Minibinder variants against isochorismatase

Target, isochorismatase from Bacillota: MSKFKFQKEDAVLLVIDLQEKLMKAMKDKEKVYKNTNLLVGTAEKFQIPIIITEQYPKGLGPTVEEINQDIDCTYIEKMTFTALIEEMKNKLAELGKKTILVTGSETHICVFQTVRDLLEDDYKVFVVKDAVCSRFDENYENGLDLMKEAGAVITNAETIVFDILEKSGTPEFKAISSLLK

Starting binder: GDDALFAETFNTYFVLAPLLNSDEVFAVFDEFEDANAVRWANANGSQGARDAAGARLREVANRAMRLMERKLAEQ

Here is the predicted structure of the unmutated complex.
């Protein structure tokens, strides 16, 4: 089986730490919001579970309102950089899913450490490069390089959405294509 | 430069804020981020506007760093 095939029936969308105080430091935040919302909308249409993490929200604020949170999702708070804490492990075990689609910030810290930990636990991980960000380009590029070498599939939002859709001319394609505009 | 100052101050907050768990630290960091937002908004403005925004950022960053150092010493 190709590691590049996204198995949507086995997938969870993970939105890592897109929080007010972190995103104020990001110059590329609007692209991350747009592409994360495209993935949230796609996940809802295809009943892919959504998990949103927040690190220390007392000090870093909640997930930004620009992310569509009027959805059925799970929130997990953490104090660690990695999101693969015991609560997350329990939730993923409950869902019985082994494919993780990743968005969030920062690419080289919380995203990287989470992806590394997931890969060590035999998850299949797809990282959406235009829905992750860091404050500085060098760190963003370093994080992506490390995750690719660790065995994650680096993709982008449009690529993964069309892989989930598989064909044009469906009600799902019509609904999602309006979000792509 | 002021980008390096912003990054240094932010990184210090990112590491220390959970340990300090201080409303004063949260508040000064809000002020610091607001000062940087003004700096970015004036990046293409007059030299006077850029200088004023940079001076404000440096003033708030210094206050934030001193506050975090004091709170850490109180631990």
């Amino acid at each position: 089986m190709s590691k590049f095939k996204f198995q949507k029936e086995d997938a969870v969308l993970l939105v890592i730490d897109l929080q007010e105080k972190l995103m104020k430091a990001m110059k590329d935040k609007e692209k991350v919001y747009k592409n994360t919302n495209l993935l949230v909308g796609t996940a809802e249409k295809f009943q892919i579970p959504i998990i949103i993490t927040e690190q220390y929200p007392k000090g870093l604020g909640p997930t930004v309102e620009e992310i569509n949170q009027d959805i059925d999702c799970t929130y997990i708070e953490k104090m660690t950089f990695t999101a693969l804490i015991e609560e997350m492990k329990n939730k993923l075990a409950e869902l019985g899913k082994k494919t993780i689609l990743v968005t969030g910030s920062e690419t080289h810290i919380c995203v990287f450490q989470t992806v590394r930990d997931l890969l060590e636990d035999d998850y299949k991980v797809f990282v959406v490069k235009d829905a992750v960000c860091s404050r500085f380009d060098e760190n963003y590029e370093n994080g992506l390089d490390l995750m690719k070498e660790a065995g994650a599939v680096i993709t982008n939002a449009e690529t993964i959405v069309f892989d989930i859709l598989e064909k044009s001319g469906t009600p799902e394609f019509k609904a999602i294509s309006s979000l792509l505009k | 430069g002021d980008d390096a100052l912003f990054a240094e101050t932010f990184n210090t907050y990112f590491v220390l804020a959970p340990l300090l768990n201080s409303d004063e630290v949260f508040a000064v960091f809000d002020e610091f981020e607001d000062a940087n937002a003004v700096r970015w908004a004036n990046a293409n403005g007059s030299q006077g506007a850029r200088d004023a925004a940079g001076a404000r950022l440096r003033e708030v960053a210094n206050r934030a760093m001193r506050l975090m150092e004091r709170k850490l010493a109180e631990q």

All structures and binding outcomes here were predicted by computation, not measured.

Round 1. P18L was expected to weaken the complex with the target. In helix 1 of the binder, P18 had rested against target Y56 and M79, whereas the leucine variant could not be placed reliably. The compact proline ring may have fitted this spot better than a longer, branched side chain. The starting design remained the running best.

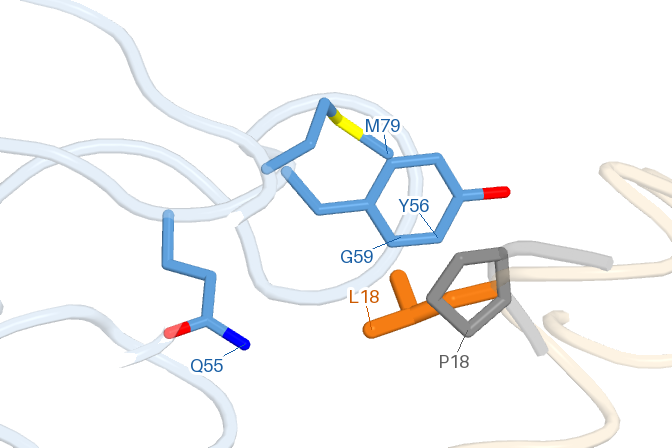
P18L overlaid on the earlier pose, with the old side chain gray, the new one orange and target Q55, Y56, G59 and M79 blue. Dashes in these pictures mark polar contacts in a single prediction; a bond that most other predictions lack is treated as absent in the text.

Round 2. Carrying F26A, the binder formed a predicted interaction weaker than that of the running best. F26, in binder helix 2, had covered target Y56, K58 and G59. Alanine gave no dependable binding geometry, plausibly because a methyl group could not span the same surface. The swap was dropped.

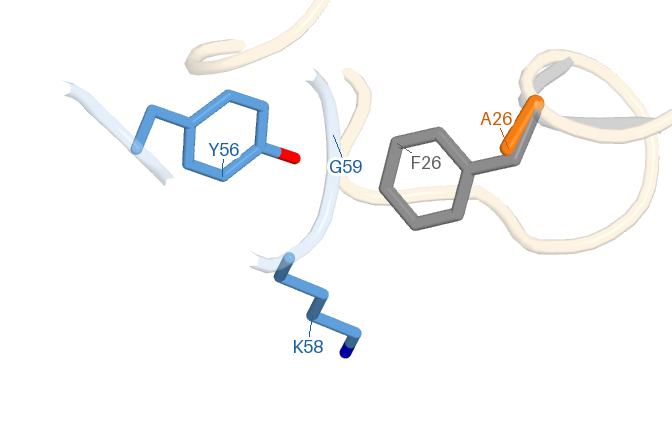
F26A overlaid on the earlier pose, with target Y56, K58 and G59.

Round 3. Modelled engagement of the target by the Y13G variant waned. Binder Y13, in helix 1, had hydrogen-bonded to the backbone of target G59. Glycine removed that side chain and may also have loosened the helix, although the variant's placement was too uncertain to tell. Y13 stayed.

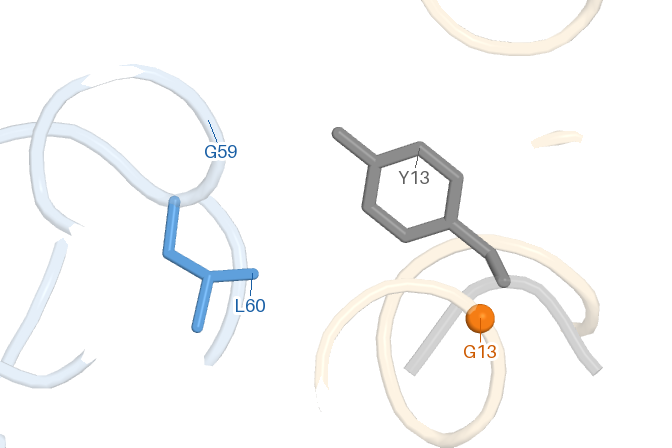
Y13G beside target G59 and L60.

Round 4. When F10R was introduced into the running best, predicted binding was weakened. The ring of F10, in binder helix 1, had lain against target L22, A25 and R135. No convincing complex emerged with arginine, which would probably have brought a positive charge onto a largely nonpolar patch next to target R135. It was not kept.

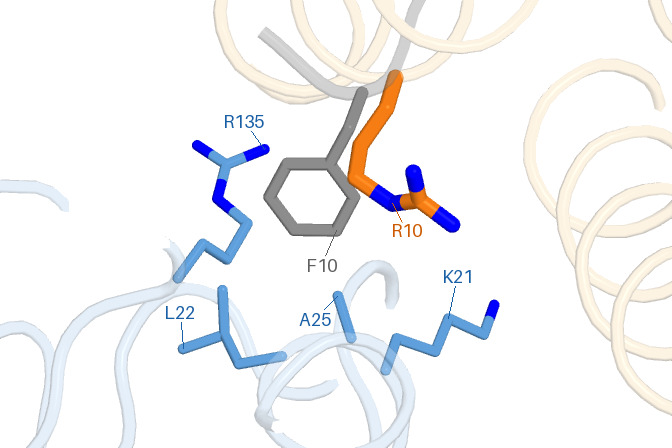
F10R among target K21, L22, A25 and R135.

Round 5. Adding F10Q to the binder was predicted to make binding weaker. The helix 1 contacts with target L22, A25 and R135 gave way to an unresolved binding mode. Since glutamine is neutral, charge alone could not explain both swaps at this position, and loss of the hydrophobic ring was the likelier common cause. F10 was retained.

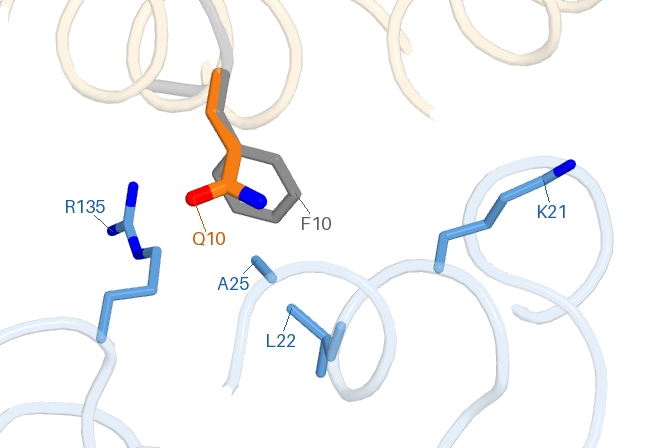
F10Q overlaid on the earlier pose, with target K21, L22, A25 and R135.

Round 6. With E33N engineered into the binder, the target was predicted to find it a far tighter partner. E33, in binder helix 2, had leaned on target K21 and K24. Asparagine kept the K24 contact and hydrogen-bonded to the K21 backbone, suggesting that a short amide, able to donate a hydrogen bond, suited this site better than a carboxylate. Elsewhere, binder F6 gained contact with target R135 and F136, while binder N21 lost its hydrogen bond to target Y56. This variant became the running best.

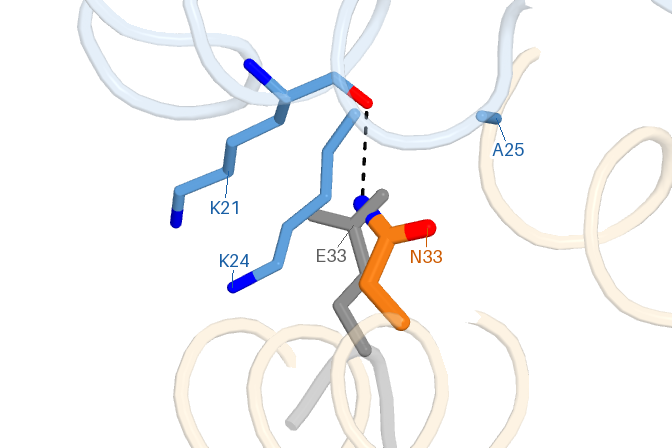
E33N beside target K21, K24 and A25.

Round 7. D34Y was expected to weaken the complex greatly. Binder D34, in helix 2, had formed a salt bridge with target K24, and the tyrosine variant had no trustworthy placement. A bulky neutral ring presumably could not stand in for the charge pair, and D34 stayed.

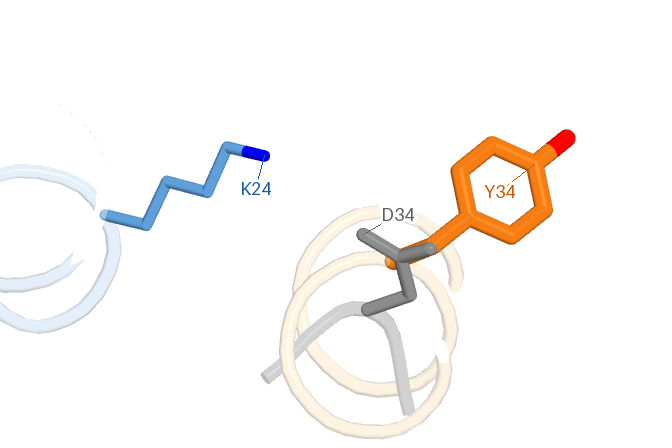
D34Y next to target K24.

Round 8. Carrying A7S, the binder formed a computed interaction stronger than that of the running best. Alanine and serine both sat against target F136 from this helix 1 position, so the contacts did not explain the gain. A7S was carried forward alongside E33N.

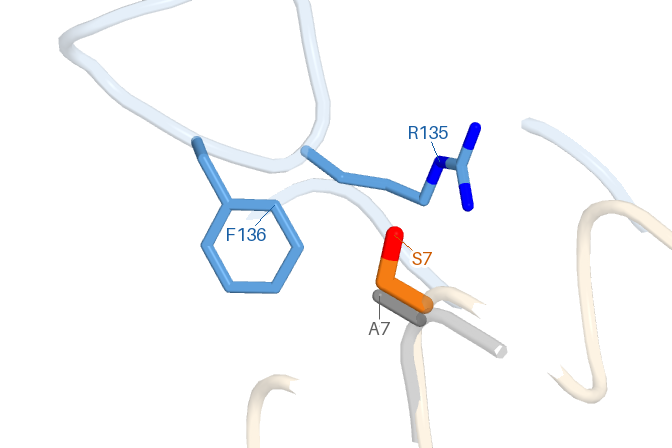
A7S with target R135 and F136.

Round 9. Predicted engagement of the target by the F26D variant waned. Where the helix 2 ring had lain, aspartate still touched target Y56 and G59, adding a hydrogen bond to Y56 and a salt bridge to K58. Binder D23 and D30 also gained salt bridges, to target K58 and K24 respectively. However, binder Y13 lost its hydrogen bond and packing with target G59, and binder N21 lost its hydrogen bond to target K58. The new polar contacts apparently did not repay these losses and the missing ring, and F26 stayed.

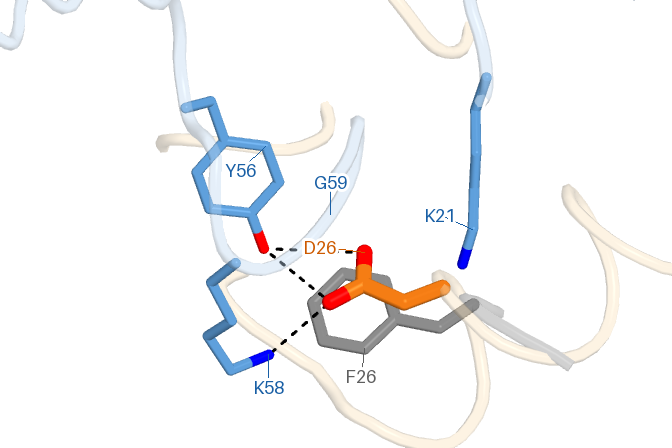
F26D among target K21, Y56, K58 and G59.

Round 10. When D30Y+W40Y was introduced into the running best, modelled binding was sharply weakened. In binder helix 2, D30 had packed and formed a salt bridge with target K21, while W40 had met target K27 and F136. The variant could not be positioned with confidence. Either the lost charge or the smaller ring at position 40 might have been responsible, and neither swap was kept.

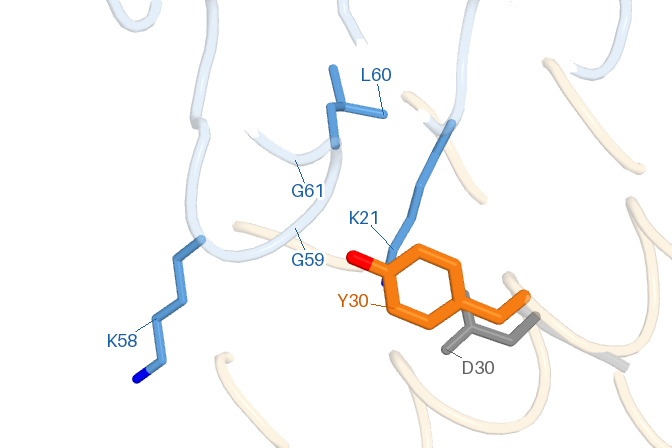
D30Y overlaid on the earlier pose, with target K21, K58, G59, L60 and G61.

Round 11. Adding N21D+M65E was predicted to make binding little different. In the binder loop after helix 1, N21 had hydrogen-bonded to target K58; aspartate made a salt bridge there and a hydrogen bond to target Y56. Binder position 65, in helix 3, had no persistent target contact before or after. The swaps may each have been neutral or may have offset one another. The running best did not change.

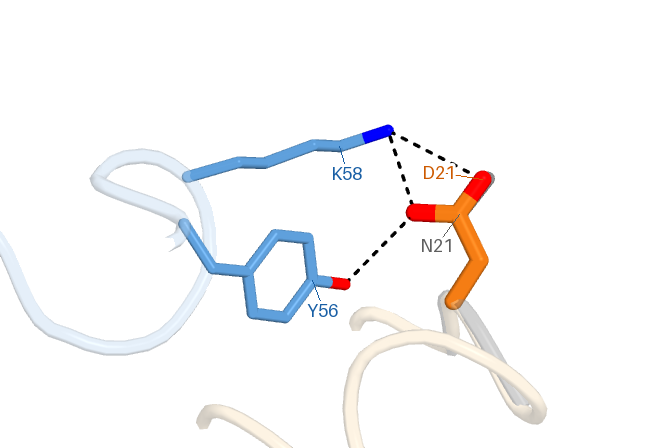
N21D beside target Y56 and K58.

Round 12. With Y13L built into the binder, the target was expected to find it a much looser partner. In the running best, Y13 had reached from helix 1 to target G59 and L60, hydrogen-bonding to the G59 backbone. Leucine left the bound arrangement in doubt, suggesting that hydrophobic bulk alone was insufficient. The swap was set aside.

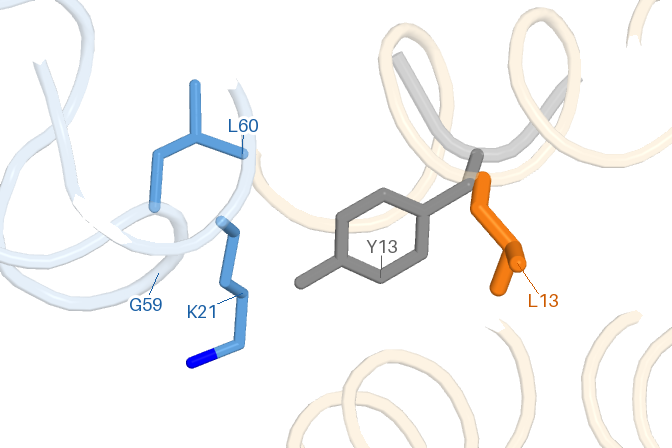
Y13L with target K21, G59 and L60.

Round 13. S7D+F26D was expected to weaken the complex. In binder helix 1, D7 kept the contact with target F136 and added a salt bridge to target R135. Binder D26 repeated its round 9 contacts, and binder D23 again paired with target K58. Meanwhile, binder F6 left target F136, and binder Y13 again lost its hold on target G59. F26D had been unfavorable alone and could have accounted for the result, leaving the effect of S7D unclear. Both were dropped.

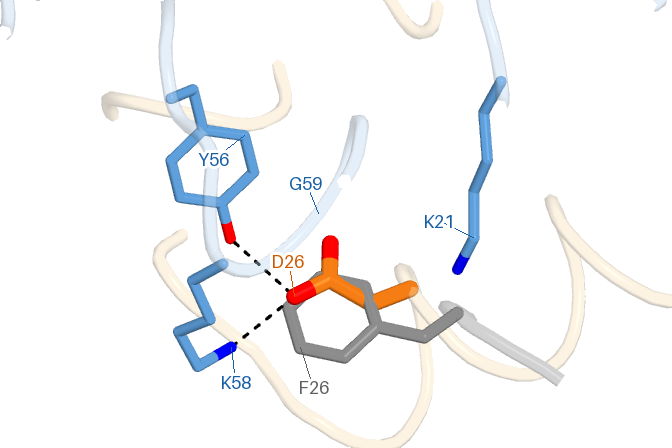
F26D in the S7D+F26D variant, with target K21, Y56, K58 and G59.

Round 14. Carrying Y13S, the binder formed a predicted interaction far weaker than that of the running best. No reliable arrangement replaced the tyrosine's contacts with target G59 and L60. Serine offered a hydroxyl but probably lacked the reach. Together with glycine and leucine, it implied that this helix 1 site needed a ring with a hydrogen-bonding tip, and Y13 remained.

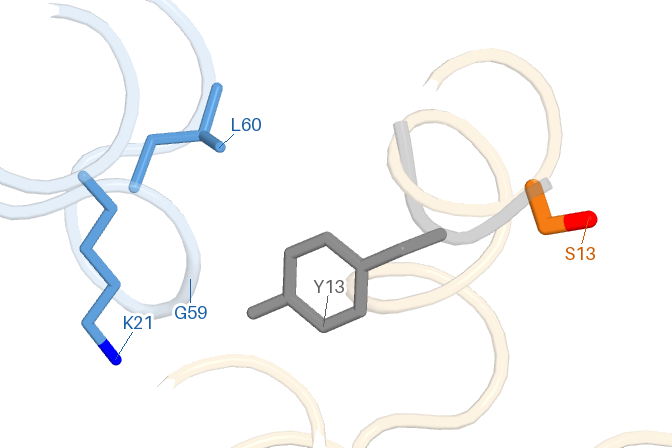
Y13S overlaid on the earlier pose, with target K21, G59 and L60.

Round 15. Computed engagement of the target by the D3P+F10Y variant waned steeply. In binder helix 1, D3 had touched target F136, and F10 had met target L22, A25 and R135. The variant's contacts could not be established. An added hydroxyl may have been poorly accommodated, or proline may have altered the start of the helix, but the pair did not separate these possibilities. Neither went forward.

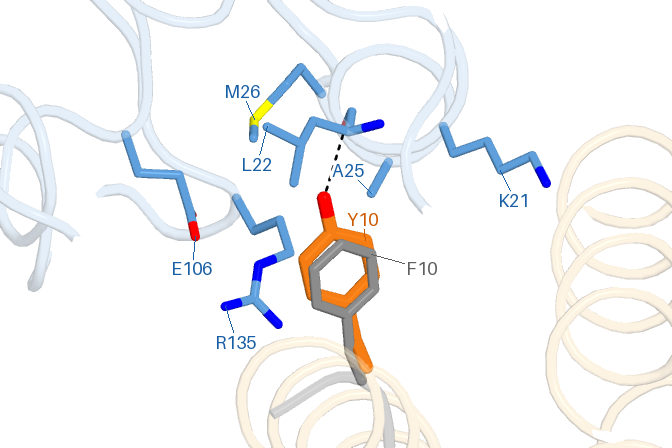
F10Y among target K21, L22, A25, M26, E106 and R135.

Round 16. When V15R was introduced into the running best, predicted binding was greatly weakened. Neither residue at this helix 1 position made lasting contact with the target. Even so, binder Y13 lost contact with target L60, and binder F14 with target L22. The long, charged side chain may have acted indirectly by disturbing how the helix was seated. V15 stayed.

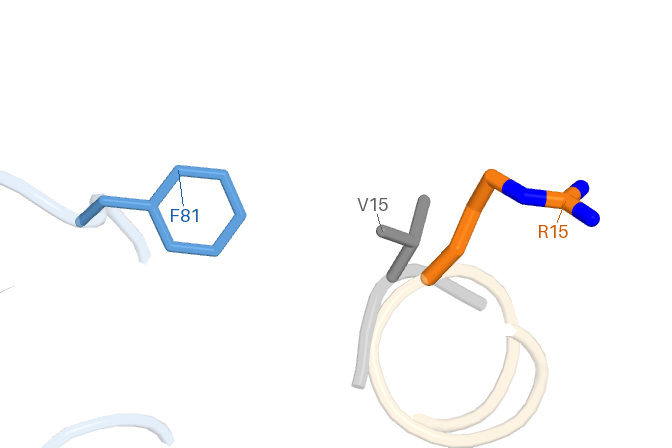
V15R with target F81.

Round 17. Adding F14W+N21D was predicted to make binding tighter. From binder helix 1, F14 had nestled among target L22, Q55, L60, F81 and I109; tryptophan kept these contacts and also reached target C110. In the binder loop, N21D turned the hydrogen bond with target K58 into a salt bridge. Binder Y13 lost contact with target L60. Fuller packing by the larger ring was a plausible contributor, especially given round 11, but neither swap was tried alone. Both entered the running best.

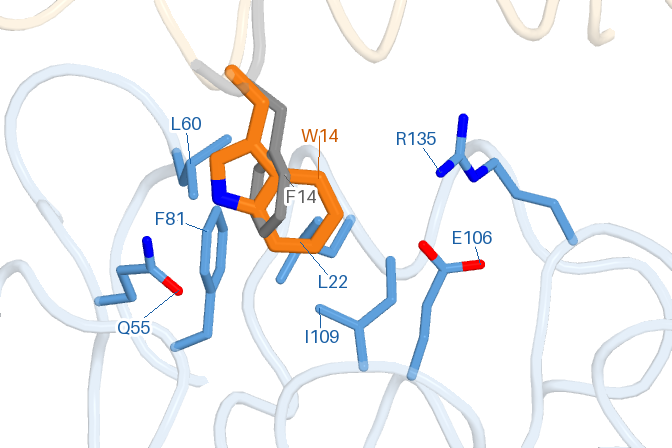
F14W among target L22, Q55, L60, F81, E106, I109 and R135.

Round 18. With W14L+W40R engineered into the binder, the target was predicted to find it an essentially unchanged partner. Leucine in helix 1 retained only the contact with target L60, which binder Y13 also regained. In helix 2, W40 had lain against target A25, K27 and F136. Arginine instead hydrogen-bonded to the backbones of target K24 and A25 and still touched A25, though it approached the like charge of target K29. The new bonds may have balanced the lost packing. The pair was not adopted.

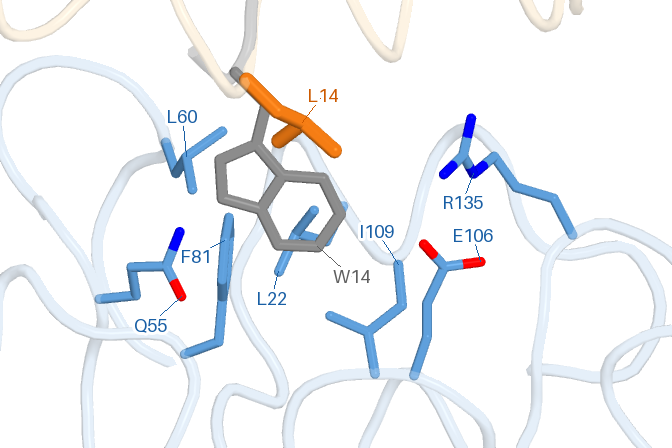
W14L among target L22, Q55, L60, F81, E106, I109 and R135.

The best design overall carried A7S+F14W+N21D+E33N and ranked far above the start in predicted binding.

Final sequence: GDDALFSETFNTYWVLAPLLDSDEVFAVFDEFNDANAVRWANANGSQGARDAAGARLREVANRAMRLMERKLAEQ

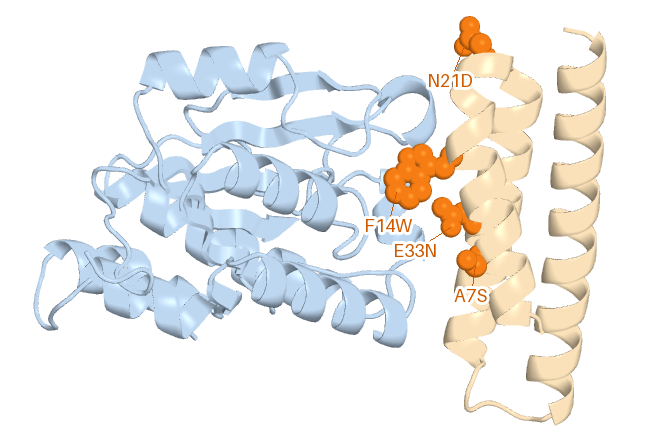
The whole final complex, with the target pale blue, the binder pale orange and side chains that differ from the start as orange spheres.

Against this target, the predictions favored an aromatic core on the binder: F10 against target L22, A25 and R135, Y13 bonded to the backbone of target G59, and F26 across target Y56, K58 and G59. Compact P18 was preferred to leucine beside target Y56 and M79. Binder W14 filled the site around target L60, F81 and I109, although leucine was tolerated there when binder position 40 carried arginine instead of tryptophan.

Around that core, the predictions favored short polar side chains. Binder N33, bonded to the backbone of target K21, gave the largest modelled gain, and serine was preferred to alanine at binder position 7 for reasons that stayed unclear. In the best design, binder D21, D30 and D34 paired with target K58, K21 and K24 respectively, and binder N11 hydrogen-bonded to target R135. On the binder, the predictions argued against removing the rings at 10, 13 or 26, even in exchange for salt bridges, against replacing D34 with tyrosine, and against arginine at 15, despite its lack of steady target contact.